The binder, an antibody Fv, covered a surface formed by a helix, the loop and strand following it, and a neighbouring loop of the ribosomal processing cysteine protease Prp from Clostridia. All structures and changes in binding described here were predicted, and none was measured.

Target sequence: MHFIIWSDDQGRIRGFELSGHAGYADSGQDIVCAGVSALSIAACNGLEYFLSVAPKVQETDEHLTCELVGIPELELEKAQWILQTMTLGIEQIHSTYSQDYIFIDRRRWTPC

Starting Fv: VH: QVQLQESGAGLVKPSETLSLTCGVAGGSMSGYYWSWIRQPPGKGLEWIGEIYTSGKTNYNPSLKSRVTISVDTSKSQFSLKLSSVTAADTAVYYCARFGLGVVRGRRFDYWGQGTLVTVSS VL: DIQMTQSPSILSASVGDRVTITCRASQSINYYLAWYQQKPGKAPTLVIYDASNLQSGVPSRFSGTESGTEFTLTISSLQPDDFATYYCQQLYSKPFTFGQGTKLEIK

Modelled complex:
Amino acid sequence: MHFIIWSDDQGRIRGFELSGHAGYADSGQDIVCAGVSALSIAACNGLEYFLSVAPKVQETDEHLTCELVGIPELELEKAQWILQTMTLGIEQIHSTYSQDYIFIDRRRWTPC
Amino acid sequence: QVQLQESGAGLVKPSETLSLTCGVAGGSMSGYYWSWIRQPPGKGLEWIGEIYTSGKTNYNPSLKSRVTISVDTSKSQFSLKLSSVTAADTAVYYCARFGLGVVRGRRFDYWGQGTLVTVSS
Amino acid sequence: DIQMTQSPSILSASVGDRVTITCRASQSINYYLAWYQQKPGKAPTLVIYDASNLQSGVPSRFSGTESGTEFTLTISSLQPDDFATYYCQQLYSKPFTFGQGTKLEIK
Repeated sequence: MHFIIWSDDQGRIRGFELSGHAGYADSGQDIVCAGVSALSIAACNGLEYFLSVAPKVQETDEHLTCELVGIPELELEKAQWILQTMTLGIEQIHSTYSQDYIFIDRRRWTPC
Repeated sequence: QVQLQESGAGLVKPSETLSLTCGVAGGSMSGYYWSWIRQPPGKGLEWIGEIYTSGKTNYNPSLKSRVTISVDTSKSQFSLKLSSVTAADTAVYYCARFGLGVVRGRRFDYWGQGTLVTVSS
Repeated sequence: DIQMTQSPSILSASVGDRVTITCRASQSINYYLAWYQQKPGKAPTLVIYDASNLQSGVPSRFSGTESGTEFTLTISSLQPDDFATYYCQQLYSKPFTFGQGTKLEIK
């Protein structure tokens, strides 16, 4: 399972990407996949709940992207609380169930 | 099946307060926004605002100073109050359910049948 | 506020025709667009959500597409039950705004 975090020049998370399968157990019984998926979905829903614009979300089988597009500058702090909480949770799963199930990658977000 | 039904007075005098209640049957209110949408006779649709079961509201800025939406989850109901009404507020008023993104899909999937409110002397 | 502009305002067609209705957003709204059908004296009913997803119970002759800020509702073979007014709605940014409507009439 690959988790990518996109951050701007100020270190603020502007988006994330989740792809693949953890391989801890079969689909539907994999608690690593279920935990990461629950955190990622909760973050997307939290952004939608608290912000004035919806995040740009794309979901397919085993692939999820979430990007802050057109978000007012005043709302970026709220977005960070949600996204950093998600990231802390995913990092905790990563350390708890062996690093071989989740690969965490941090990349630079650029406009456009 | 979720069912929504508007109720309240169909005639309101100018400068008074329009007050409607929506009853929700056949499902839990949790996990959705509950919304009011109106349509003047022969005209298009206007989103008035919404409430979540936490009490969090969002209002159309064009109406914000006059709108109050409230929820009573123990009665499975939510309400609209629109103050200082004029003839321009004459419309069919709908209540509707809005689903959140990834889990629910962003859409108004259930609507009440609508109730006409006329603002007249 | 995001303005939604529908065209045409009125569309005359016959049973069996392929019809298209267009909705244009004043800015990017991602794919967060819904289409509703409304018959006289009735509440709107959901047809399409997320630009292209068919609501459960809606006939497969209805479809939606997007290109940039332009969204299209298509009915592949018009049936008598399809004569109604159609509205698009953006669900990206509050307030959630509707197009002005397209009345689909029998020719």

Binder residues are marked HC (heavy chain) or LC (light chain), and unmarked residues belong to the target. Numbering is sequential along each chain. Each mutant was built on and compared with the incumbent, the best design up to that point.

Swapping HC Lys56 to Arg and HC Leu100 to Gln was predicted to be beneficial. In CDR-H2, the arginine kept the lysine's hydrogen bond to the Tyr49 backbone and extended its packing from Tyr49 to Phe50, plausibly because a flat guanidinium group suits aromatic rings. In CDR-H3, the glutamine gave up the leucine's contact with Glu48 and found no steady partner. Neither swap could be credited alone, and both were carried forward.

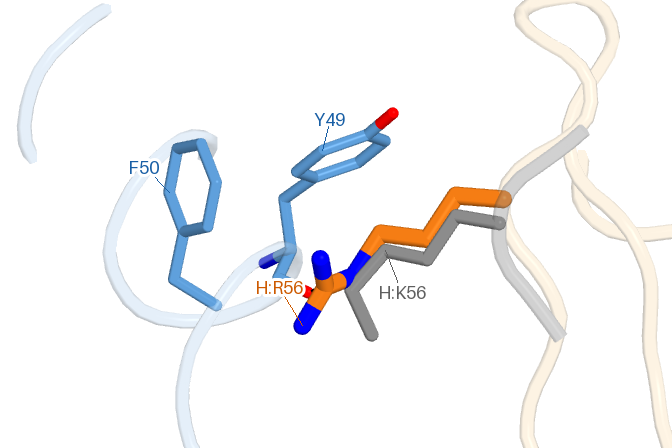
HC Lys56 to Arg beside Tyr49 and Phe50, with the old side chain gray, the new one orange and target residues blue. Only one of the repeated predictions is pictured each time, with dashes for its possible hydrogen bonds; some don't hold up in repeat predictions, and the text doesn't count them.

With LC Asn30 to Asp and LC Tyr32 to Ile, both in CDR-L1, predicted affinity was far lower. The asparagine had only grazed Lys56 and Val69, whereas the tyrosine had rested against Ala54 and Pro55 and hydrogen-bonded to the backbone of Pro55 and Val57. Isoleucine cannot make those side-chain bonds, a likely cause, although the mutant could not be placed reliably on the target.

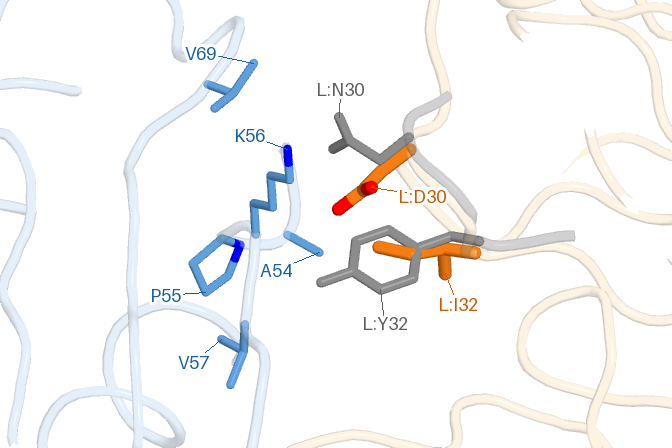
LC Asn30 to Asp and LC Tyr32 to Ile, with Ala54 through Val57 and Val69.

The CDR-H3 pair HC Phe98 to Leu and HC Gly101 to Leu was predicted to be strongly deleterious. The original residues had made only marginal contact with Glu48 and Asn45, respectively. No trustworthy complex emerged, so the contacts left the loss unexplained.

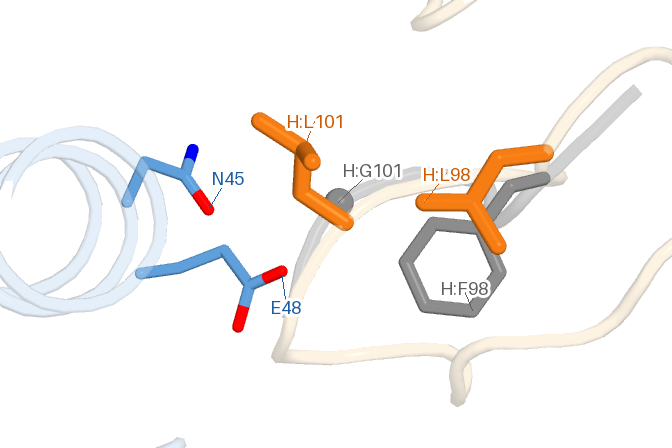
HC Phe98 to Leu and HC Gly101 to Leu near Asn45 and Glu48.

Changing HC Arg56 to Ser gave much lower predicted affinity. Serine, presumably too short to reach the end of the helix, lost both the packing against Tyr49 and Phe50 and the bond to the Tyr49 backbone. Hydrogen bonds from HC Ser54 to Tyr49 and from LC Tyr32 to Val57 also disappeared.

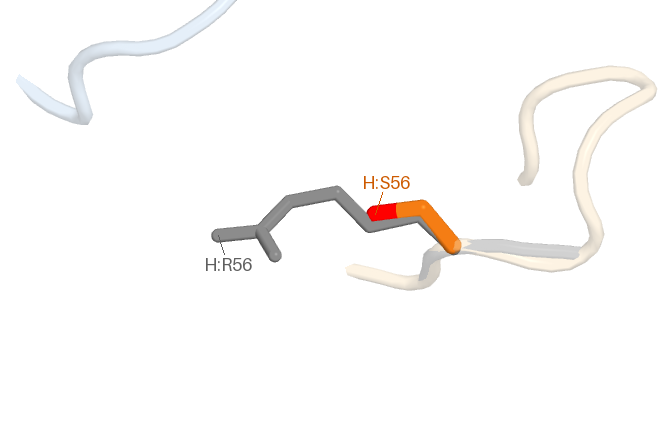
HC Arg56 to Ser, with the old binder superimposed on the new pose.

For HC Phe98 to Arg with HC Val103 to Thr, predicted affinity was higher. The arginine formed a salt bridge with Glu48, while HC Arg106 lost its own. The threonine traded the valine's packing against Val57 and Glu59 for a hydrogen bond to Asn45. Nearby, HC Gln100 bonded to Asn45 and the HC Gly101 backbone to Glu48. Polar partners appeared to suit this part of the helix, though the two contributions were not separated. This mutant became the incumbent.

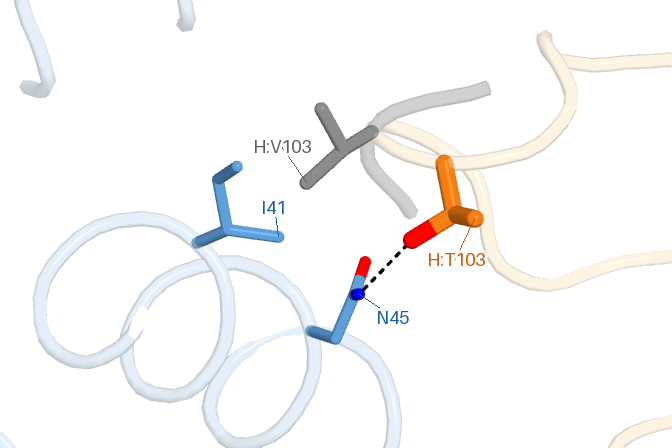
HC Val103 to Thr near Ile41 and Asn45, with the old binder superimposed on the new pose.

Returning HC Arg56 to Lys while swapping LC Tyr92 to Leu was predicted to be neutral. Lysine still lay against Tyr49 and Phe50 and bonded to the Tyr49 backbone. In CDR-L3, leucine lost the tyrosine's hydrogen bond to Val69 but preserved its packing against Val53, Ala54 and Lys56 and its main-chain bond with Ala54. Neither swap was kept.

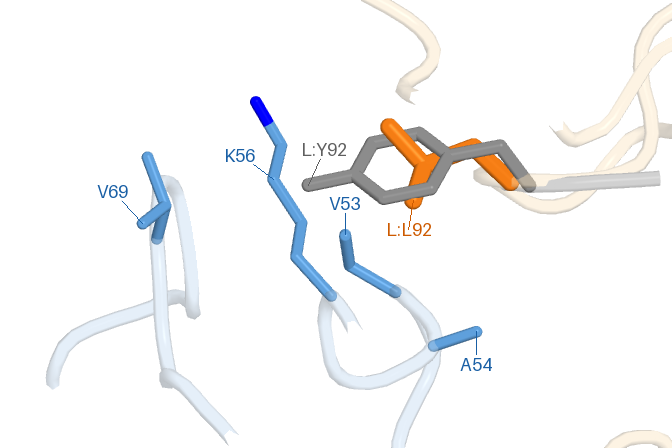
LC Tyr92 to Leu among Val53, Ala54, Lys56 and Val69.

The mutant combining LC Tyr31 to Phe and LC Tyr92 to Met left predicted affinity about the same. Both new side chains retained the packing of the tyrosines but lost their hydrogen bonds, to the backbones of Val57 and Val69, respectively. Those two hydroxyls therefore seemed dispensable, and the incumbent stood.

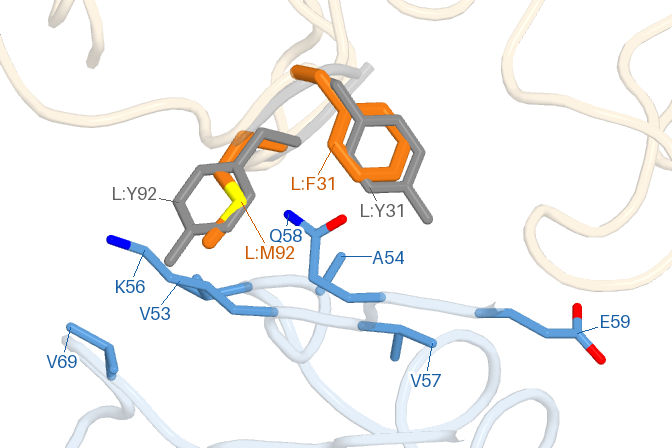
LC Tyr31 to Phe and LC Tyr92 to Met, with Val53, Ala54, Val57, Gln58 and Val69.

Swapping LC Tyr32 to His and LC Ser93 to Tyr was predicted to be highly deleterious. Histidine kept contact with Ala54 and the bond to Pro55 but missed the Val57 backbone. The new tyrosine packed against Ser52 and Val53, which the serine had merely brushed, while CDR-H3 lost hydrogen bonds to Asn45 and Glu48. Both mutants lacking LC Tyr32 had thus fared badly, suggesting that its reach mattered, although neither isolated it.

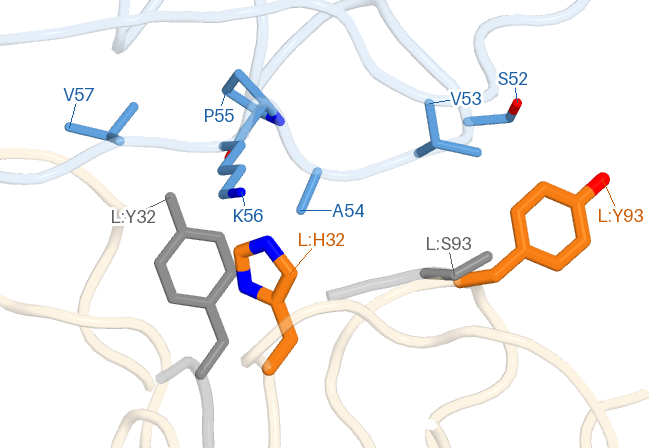
LC Tyr32 to His and LC Ser93 to Tyr along Ser52 through Val57.

On its own, LC Tyr31 to Ile was predicted to be neutral. Isoleucine lost the bond to the Val57 backbone and the packing against Val57 and Gln58, while HC Arg106 regained Glu48 and Ala54. Either the tyrosine contributed little or this rearrangement compensated. The swap was not adopted.

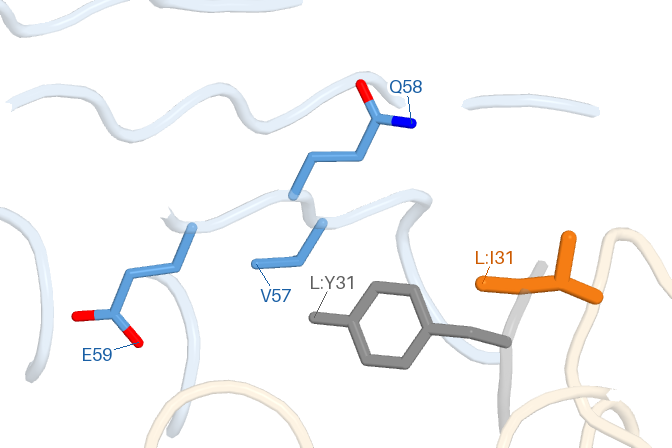
LC Tyr31 to Ile beside Val57, Gln58 and Glu59.

Pairing HC Gln100 to Thr with LC Tyr31 to His made little difference to predicted affinity. Threonine leaned on Glu48 in place of the glutamine's contacts with Asn45, and histidine kept the Val57 backbone bond without the tyrosine's packing. Both positions appeared tolerant, and the incumbent was retained.

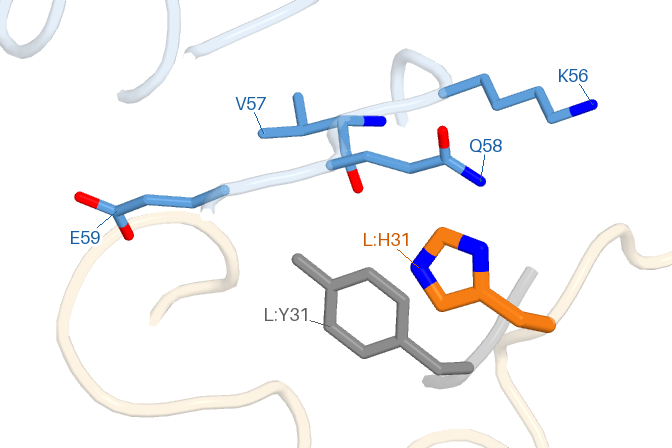
LC Tyr31 to His alongside Lys56 through Glu59.

The single swap HC Gly101 to Leu was predicted to be beneficial. The main-chain bond to Glu48 survived, and the added side chain nestled against Glu48, Pro55 and Val57, probably filling a partly hydrophobic space between helix and strand. HC Arg106 also recovered its salt bridge with Glu48. The earlier loss with this same leucine may therefore have reflected its partner swap, HC Phe98 to Leu, or the absence of HC Arg98 and HC Thr103. This time it was carried forward.

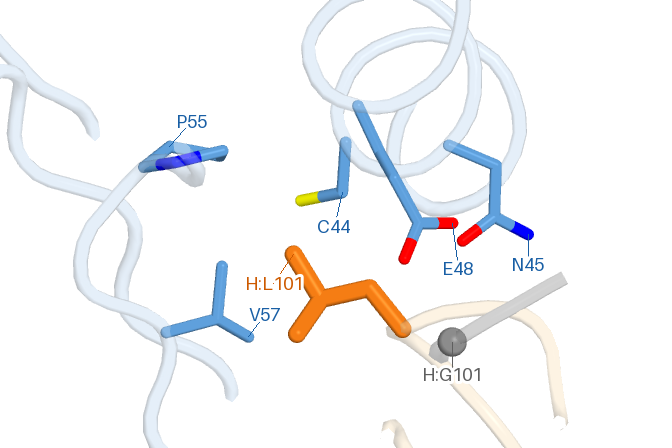
HC Gly101 to Leu among Cys44, Asn45, Glu48, Pro55 and Val57.

With LC Tyr31 to His and LC Lys94 to Gln, predicted affinity was essentially unchanged. Histidine again held the Val57 backbone bond, though not the packing against Lys56. The glutamine only skimmed Ser52, with which the lysine had shared a main-chain hydrogen bond. The incumbent remained in place.

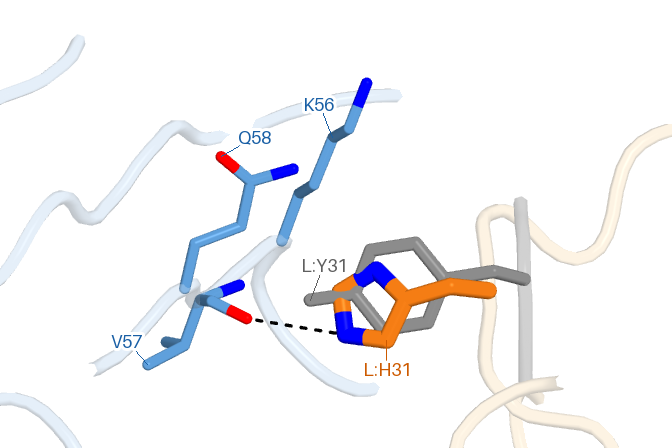
LC Tyr31 to His next to Lys56, Val57 and Gln58.

The CDR-H2 swaps HC Tyr52 to Lys and HC Arg56 to Ile were together predicted to be deleterious. Both new residues still touched Tyr49, and the isoleucine bonded to it through its own backbone, but contact with Phe50 was gone. That loss, or the removal of an aromatic neighbour of Tyr49, could have been responsible.

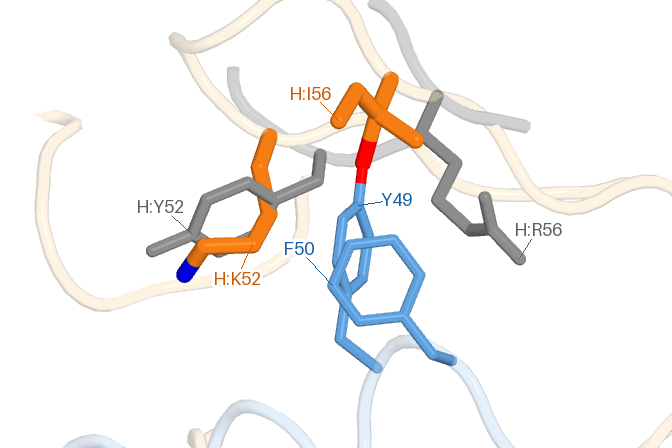
HC Tyr52 to Lys and HC Arg56 to Ile beside Tyr49 and Phe50.

Combining HC Arg56 to Ile with HC Gln100 to Arg gave lower predicted affinity. The new arginine lay against Asn45 as the glutamine had, whereas isoleucine kept only the Tyr49 packing, without the backbone bond or Phe50. As with serine, a shorter side chain at HC position 56 seemed the likelier cause.

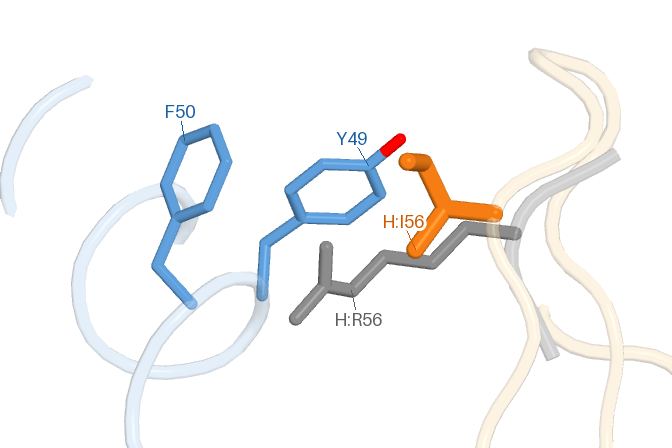
HC Arg56 to Ile with Tyr49 and Phe50.

Tested on the incumbent carrying HC Leu101, LC Tyr31 to Ile was again predicted to be neutral. The Lys56 packing and Val57 backbone bond gave way to a glancing contact with Val57, supporting a minor role for this tyrosine. The swap was not kept.

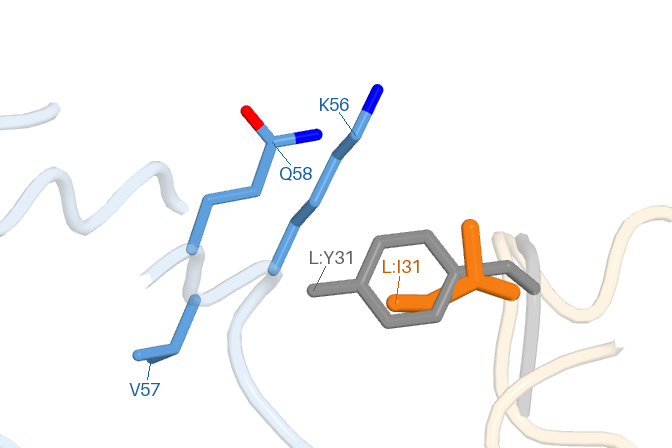
LC Tyr31 to Ile near Lys56, Val57 and Gln58.

The best design overall carried HC Lys56 to Arg, HC Phe98 to Arg, HC Leu100 to Gln, HC Gly101 to Leu and HC Val103 to Thr, with the light chain unaltered. Its modelled interface was confident, and its predicted affinity was far higher than at the start.

Final Fv: VH: QVQLQESGAGLVKPSETLSLTCGVAGGSMSGYYWSWIRQPPGKGLEWIGEIYTSGRTNYNPSLKSRVTISVDTSKSQFSLKLSSVTAADTAVYYCARRGQLVTRGRRFDYWGQGTLVTVSS VL: DIQMTQSPSILSASVGDRVTITCRASQSINYYLAWYQQKPGKAPTLVIYDASNLQSGVPSRFSGTESGTEFTLTISSLQPDDFATYYCQQLYSKPFTFGQGTKLEIK

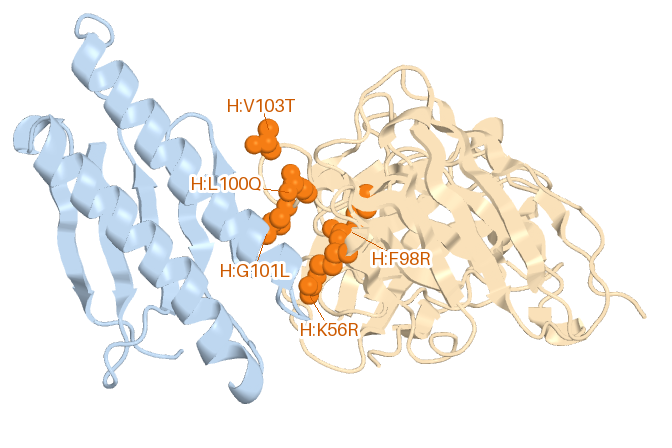
The final complex, with the target pale blue, the binder pale orange and side chains that differ from the start as orange spheres.

Taken together, the predictions favored a long, basic side chain, Arg or Lys, at HC position 56 to reach Tyr49 and Phe50, with HC Tyr33 and HC Tyr52 also against Tyr49. Along the helix, they favored HC Arg98 opposite Glu48, introduced together with the small, polar HC Thr103. In that setting they preferred a hydrophobic HC Leu101 against Pro55 and Val57, with HC Arg106 sharing Glu48. On the light chain, they favored keeping LC Tyr32 bonded to the Pro55 and Val57 backbone, while Tyr, Leu or Met supplied the packing at LC position 92. LC position 31 was permissive, as LC 94 and HC 100 appeared to be on thinner evidence. The changes to avoid were Ser or Ile at HC position 56, the paired swaps that removed LC Tyr32, and leucines at both HC 98 and HC 101.